Minibinder design against a PRELI/MSF1 domain-containing protein from Heteroderinae

Target sequence: MRFQLPEHIFEYSLADVVSVFYNRYPNSFAKHNISEDVLWREVTDDRIVTKKLIVKKGSGFINKLPKWISGQTNIQFMPTLEESIFCRRTHKLVSYTRNIAGKHLVNMSERCTYRELPSAHTAVERQLEVVANCRFHSLVDKVLMLAFRKTMVNTVRGYNEKLVERFGPPLKTATDNRWKSSEQVRMEKNTA

Starting binder sequence: NEKEKLIKILKQDIENILELGLALDFLVDDDDDDEDGREIESLFEEMVEKAEKVRKELKEVEK

Co-folded model of the target and the binder:
């Protein structure tokens, strides 16, 4: 099954968003990501290619199943491989994330595309693929769509936490009254 | 034979319900009590009910 959500727009430049992509954990909205390790990175003039291992901890949702089902497995941690390419020439970051353990039981993969927009904004598109061949198609589709939407909200919150921490609030180009604040900043610099 | 085909189908249904449960275990952060989270739990309870029906049917076929 494949799921796609509407694009999200960050009010930050692609460069800012990409810098957070490389250092987005830990954050308050991704507590189940318990470790993050860069396995390999190549930096050239045109691109940054990164391969990263992320270990996810199960939320305990599986324990809501009856024990005769949930007892068939004890998978509590999910090693996940993230491969990403940032291309300076095309102004795009593309990532592909997949579980590398437990593949006989569950296969999840995610593709993210980050692209530059005018006014120093960034669009992100996310696609999730989950292998599920259950006869209860409509119910399964609805559950997974809701889960993916909920996960996206938390991902956006985690990014915004890091973006505000590193770069401050978004720049607002529509407020001409901001010139007084700029004057105050210059005066503060002059007194230092 | 038809009995063997039905047993295979029912066992596949159980595996797919387990697969969904594992997918949710790594997709859903159980920290937040929001409307989407509550709806997911309600729909998942419906999936559990279907699993119990599949289990019961499998036991009857395997007799």
């Amino acid at each position: 099954m494949r799921f796609q959500l509407p694009e999200h727009i960050f009010e930050y430049s692609l460069a800012d968003v990409v810098s957070v992509f490389y250092n987005r954990y830990p954050n308050s909205f991704a507590k189940h990501n318990i470790s993050e390790d860069v396995l390999w990175r190549e930096v050239t003039d045109d691109r940054i290619v990164t391969k990263k291992l992320i270990v996810k901890k199960g939320s305990g949702f599986i324990n809501k199943l009856p024990k005769w089902i949930s007892g068939q497995t004890n998978i509590q941690f999910m090693p996940t491989l993230e491969e990403s390419i940032f291309c300076r020439r095309t102004h795009k970051l593309v990532s592909y994330t997949r579980n590398i353990a437990g593949k006989h039981l569950v296969n999840m993969s995610e593709r993210c595309t980050y692209r530059e927009l005018p006014s120093a904004h960034t669009a992100v598109e996310r696609q999730l693929e989950v292998v599920a061949n259950c006869r209860f198609h409509s119910l399964v589709d609805k559950v997974l769509m809701l889960a993916f939407r909920k996960t996206m909200v938390n991902t956006v919150r985690g990014y915004n936490e890091k973006l505000v921490e590193r770069f401050g609030p978004p720049l607002k180009t529509a407020t001409d009254n901001r010139w007084k604040s700029s004057e105050q900043v210059r005066m503060e610099k002059n007194t230092a | 034979n038809e009995k063997e085909k039905l047993i295979k189908i029912l066992k596949q249904d159980i595996e797919n319900i387990l697969e969904l449960g594992l997918a949710l275990d790594f997709l859903v952060d159980d920290d937040d009590d929001d409307e989407d989270g509550r709806e997911i739990e309600s729909l998942f309870e419906e999936m559990v009910e279907k699993a119990e029906k599949v289990r019961k049917e499998l036991k009857e076929v395997e007799k």

All structures and outcomes here are computed predictions, and none has been tested by experiment.

Round 1. The swap is E19D, in the binder's first helix, where the glutamate rests against target L105. In the model, E19D renders the binder no more or less sticky toward the target, and the starting design remains the current lead. The shorter aspartate leaves L105 and only grazes target H104, V106, A132, N133 and C134. The glutamate's packing probably contributes little.

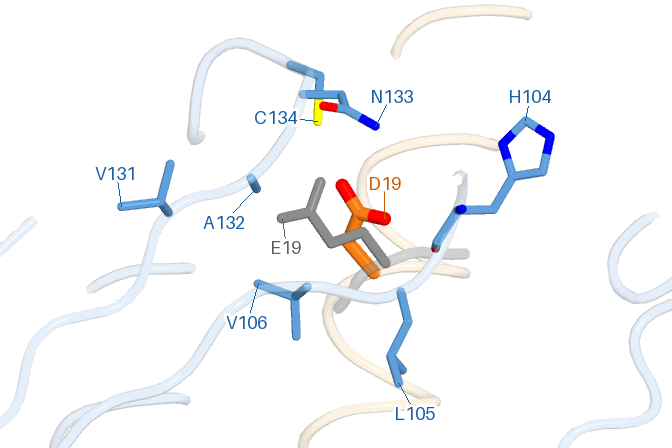
E19D near target H104, L105, V106, N133 and C134, with the old side chain gray, the new one orange and target residues blue. In every panel, a dashed line is a polar contact in that particular model; only those that persist from model to model count as bonds in the text.

Round 2. K50E reverses a charge in the binder's second helix, where the lysine lies against target F136 and L139. Upon K50E, the complex is predicted to form about as readily, so the swap is not kept. The glutamate still touches F136 but loses L139. Both partners are nonpolar, which may explain why the sign of the charge matters little.

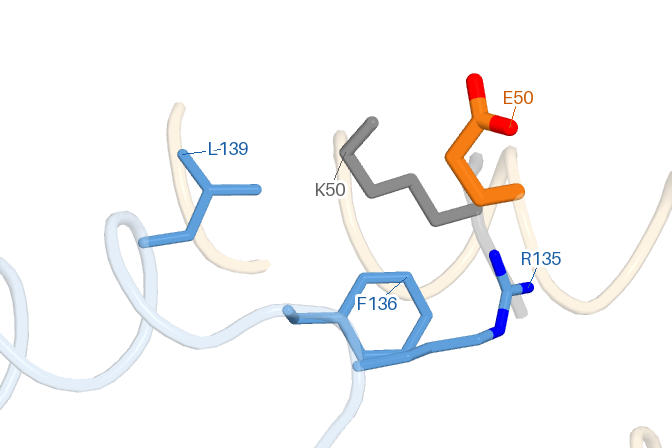
K50E beside target R135, F136 and L139.

Round 3. E41R replaces a second-helix glutamate that forms a salt bridge with target K64. E41R makes predicted binding no different, and the current lead stands. The arginine cannot form that ion pair, but it lies along target F61 and K64. Either this packing makes up for the bridge, or the bridge is worth little.

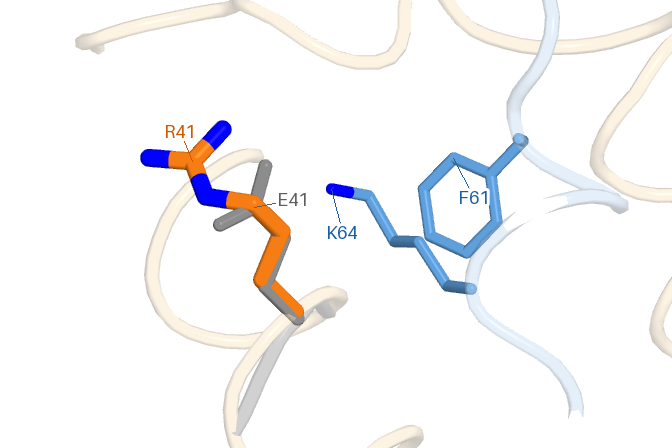
E41R beside target F61 and K64.

Round 4. E52I changes a second-helix glutamate that both hydrogen-bonds to target W68 and leans on it. Variant E52I behaves in the model as a binder equivalent to the current lead and is set aside. The isoleucine side chain cannot hydrogen-bond and scarcely reaches W68. Binder L10 picks up a contact with that tryptophan, which may offset the loss.

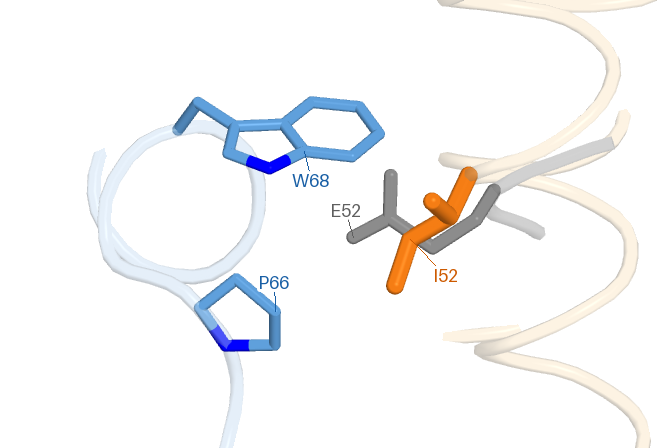
E52I near target P66 and W68.

Round 5. E41A cuts the binder glutamate that pairs with target K64 back to a methyl group. Relative to the current lead, E41A seems to leave predicted complex formation unaffected, and it is not carried forward. The alanine has no lasting contact with the target. With both the bridge and the arginine's packing absent, the simplest reading is that this position contributes little.

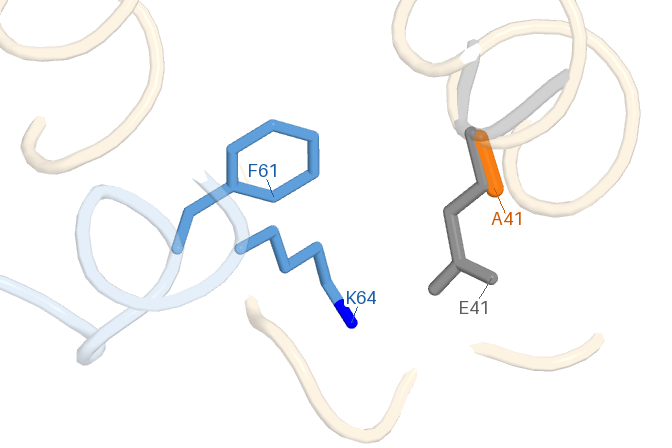
E41A near target F61 and K64.

Round 6. F26H sits near the end of the binder's first helix, where the phenylalanine touches target K56, K57, G58, I75, Q76, F77 and M78. In the model, F26H renders the binder stickier toward the target, and this variant becomes the current lead. The histidine keeps M78, reaches target T80 and M108, and has a backbone hydrogen bond to K56. In the binder's loop, D30 gains a salt bridge with target K150. A smaller, more polar ring may suit this mix of polar groups and methionines, though the changes in the loop could also contribute.

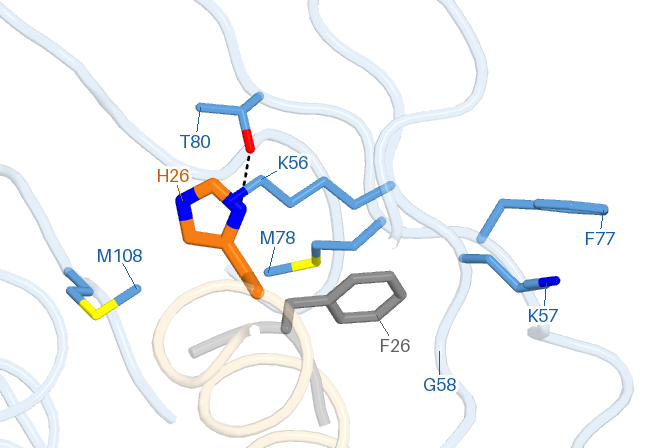
F26H among target K56, G58, M78, T80 and M108.

Round 7. F44K puts a charge in place of a second-helix phenylalanine that sits against target F61 and L65. Upon F44K, the modelled complex forms about as readily, and the current lead is unchanged. The lysine touches target F61 and K64, and the binder shifts, bringing its L18 onto target I62 and its L20 onto target L105. The lysine's hydrocarbon stem and these new contacts may together cover for the missing ring.

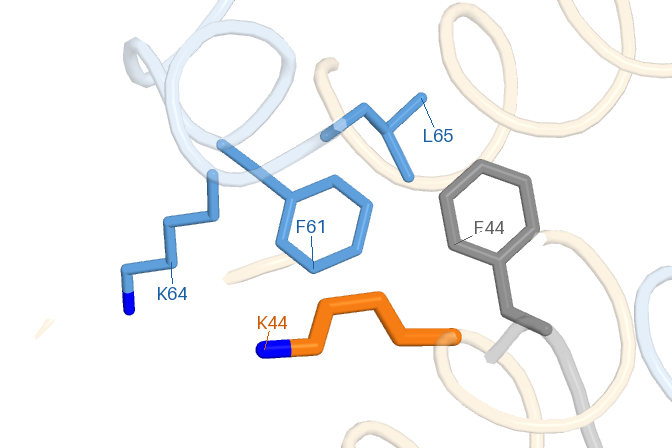
F44K beside target F61, K64 and L65.

Round 8. K53G removes the side chain of a second-helix lysine that has no consistent contact with the target. K53G makes computed binding no different and is dropped. The glycine has no consistent contact either. Glycine generally destabilizes helices, but no cost shows here, perhaps because the position lies outside the interface.

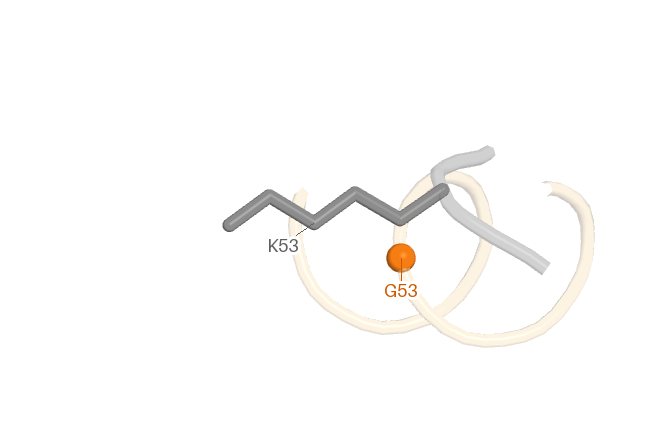
K53G, with no target residue close enough to be drawn.

Round 9. N16D turns a first-helix amide, which touches target C134, into an acid of similar size. Variant N16D behaves as a compromised binder in the prediction, so the current lead keeps N16. The aspartate hydrogen-bonds to target H104 and touches L105, C134 and F136. The binder moves, and its I9, L20 and L22 lose target R135, L144 and I75, respectively. Those same losses accompany F44K without harm, so they hardly explain the result alone. One possible cost is holding a negative charge among largely nonpolar side chains.

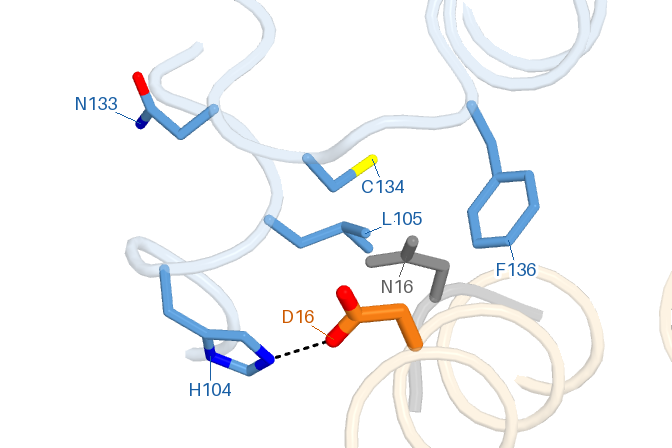
N16D among target H104, L105, N133, C134 and F136.

Round 10. D25A removes a first-helix carboxylate that nestles against target G58, G60 and F61 and hydrogen-bonds to the backbone of S59, G60 and F61. Relative to the current lead, D25A seems to strongly disfavor complex formation in the model, and it is discarded. The alanine touches target I62 and bonds to S59 through its own backbone only. The binder shifts, and its L24 comes away from target F61 and V143. The aspartate likely acts as an anchor, accepting hydrogen bonds from backbone NH groups where a target loop turns into a helix, which a methyl group cannot do.

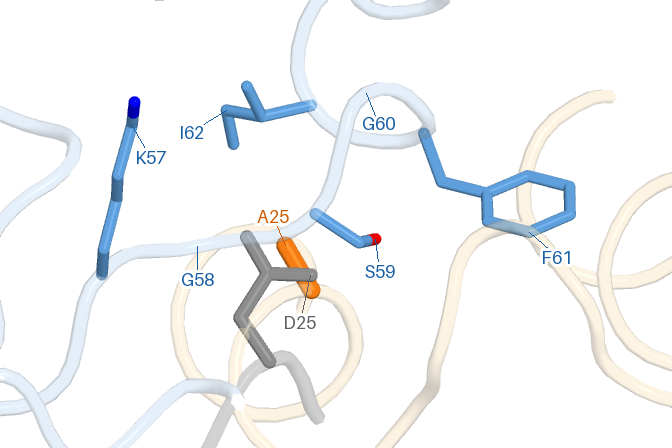
D25A beside target G58, S59, G60, F61 and I62.

Round 11. I40W enlarges a second-helix residue that fits against target F61, L146 and A147. In the model, I40W renders the binder less sticky toward the target, and the current lead retains I40. Of those partners, the tryptophan keeps only L146. Its broad, rigid ring probably cannot enter the space that the isoleucine fills.

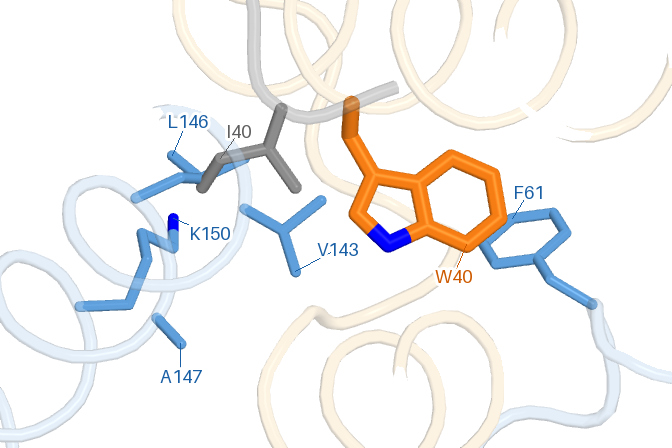
I40W near target F61, V143, L146, A147 and K150.

Round 12. M47I exchanges a second-helix methionine, in contact with target F136, L139 and V140, for a shorter, branched side chain. Upon M47I, the complex is predicted to form more readily, and the swap joins F26H in the current lead. The isoleucine keeps F136 and L139 but gives up V140. Elsewhere, binder D25 gains a hydrogen bond to the backbone of target I62, and binder I40 reaches target V143. The local contacts do not explain the gain, though a less flexible side chain may help the binder seat itself.

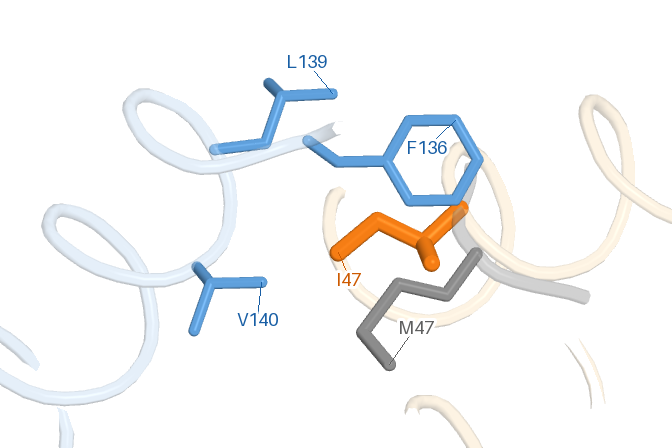
M47I beside target F136, L139 and V140.

Round 13. L20V shortens a first-helix leucine that meets target V140, V143 and L144. L20V makes predicted binding no different, so the leucine stays. The valine reaches only V140, while binder I47 also comes into contact with V140 and binder V28 meets target A147. These small adjustments may compensate for the shorter reach.

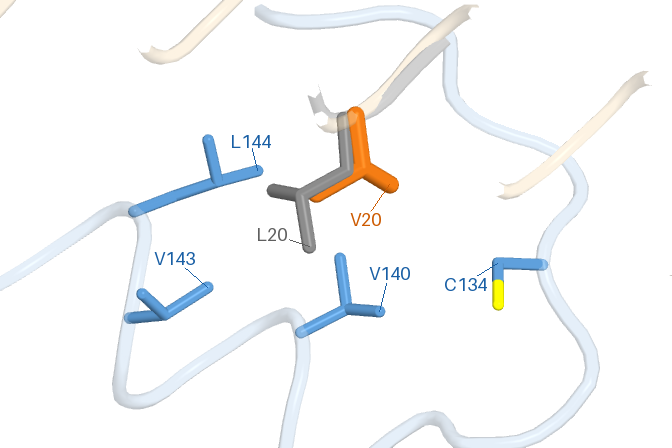
L20V near target C134, V140, V143 and L144.

Round 14. E41D shortens the binder glutamate that, in the current lead, touches target F61 and pairs with target K64. Variant E41D behaves in the prediction as a binder equivalent to the current lead and is not adopted. The aspartate keeps the salt bridge and loses F61. Together with the arginine and alanine results, this suggests that neither charge nor length matters much here.

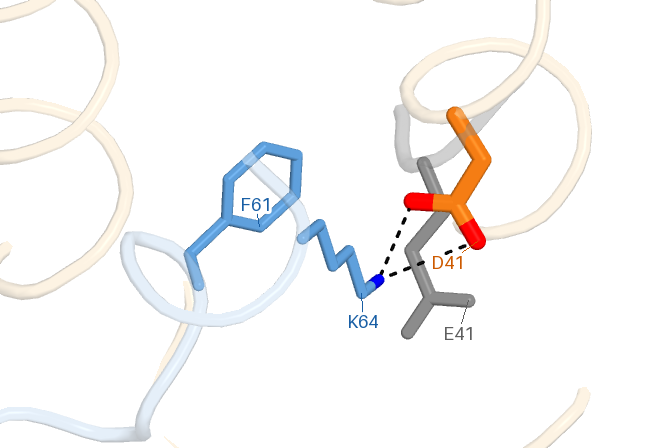
E41D beside target F61 and K64.

Round 15. A23F puts an aromatic ring on a first-helix alanine that only brushes target M108 and L144. Relative to the current lead, A23F seems to disfavor computed complex formation, and the alanine is retained. The phenylalanine presses on target M78, M108, V143, L144 and A147, but the binder is displaced. Its L10, I14 and I17 lose target W68, I69 and L65, respectively. The ring probably acts as a wedge, gaining local contact at the expense of packing earlier in the helix.

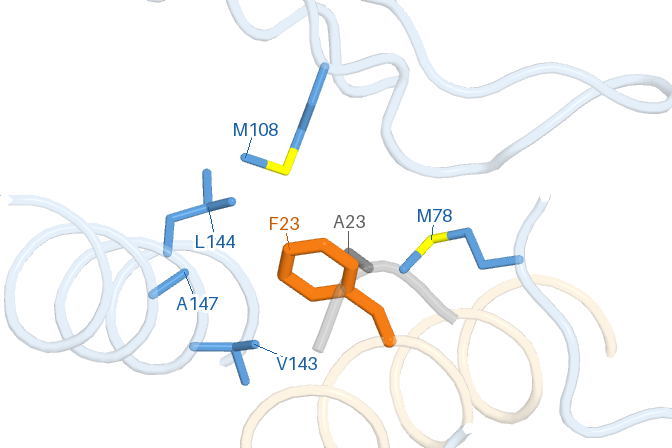
A23F among target M78, M108, V143, L144 and A147.

The best design overall carries F26H and M47I. It is predicted to bind far better than the starting design, and its interface is modelled with confidence.

Final binder sequence: NEKEKLIKILKQDIENILELGLALDHLVDDDDDDEDGREIESLFEEIVEKAEKVRKELKEVEK

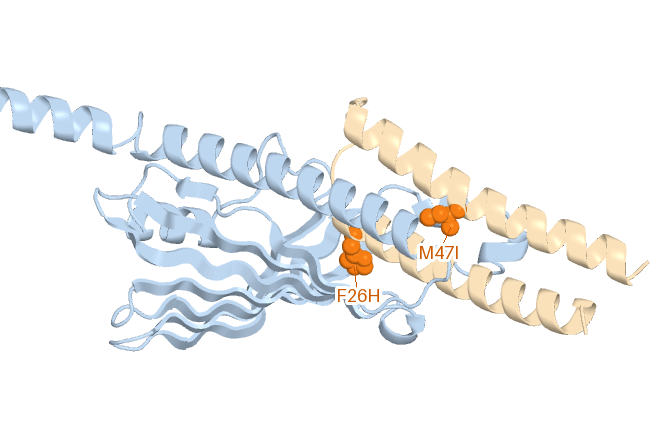
The whole final complex, with the target pale blue, the binder pale orange and the side chains from F26H and M47I as orange spheres.

For this target, the predictions favor two helices with nonpolar faces and a polar anchor near the end of the first. The clearest requirement is binder D25, whose carboxylate bonds to the target backbone around G60 and F61. Beside it, histidine is favored over phenylalanine at binder position 26, against target T80 and M108. On the second helix, isoleucine is favored over tryptophan at position 40, facing target F61, L146 and A147, and over methionine at position 47, facing target F136 and L139.

In the final model, binder L10, I14, I17 and L18 cover the target patch formed by L65, W68 and I69, and the acidic binder loop pairs with target K31 and K150, although no swap tests these binder residues directly. Binder positions 19, 20, 41, 44, 50, 52 and 53 tolerate the swaps tried without predicted gain. The predictions favor keeping position 16 neutral and position 23 small, and they count against removing the carboxylate at 25 or placing a large ring at 23 or 40.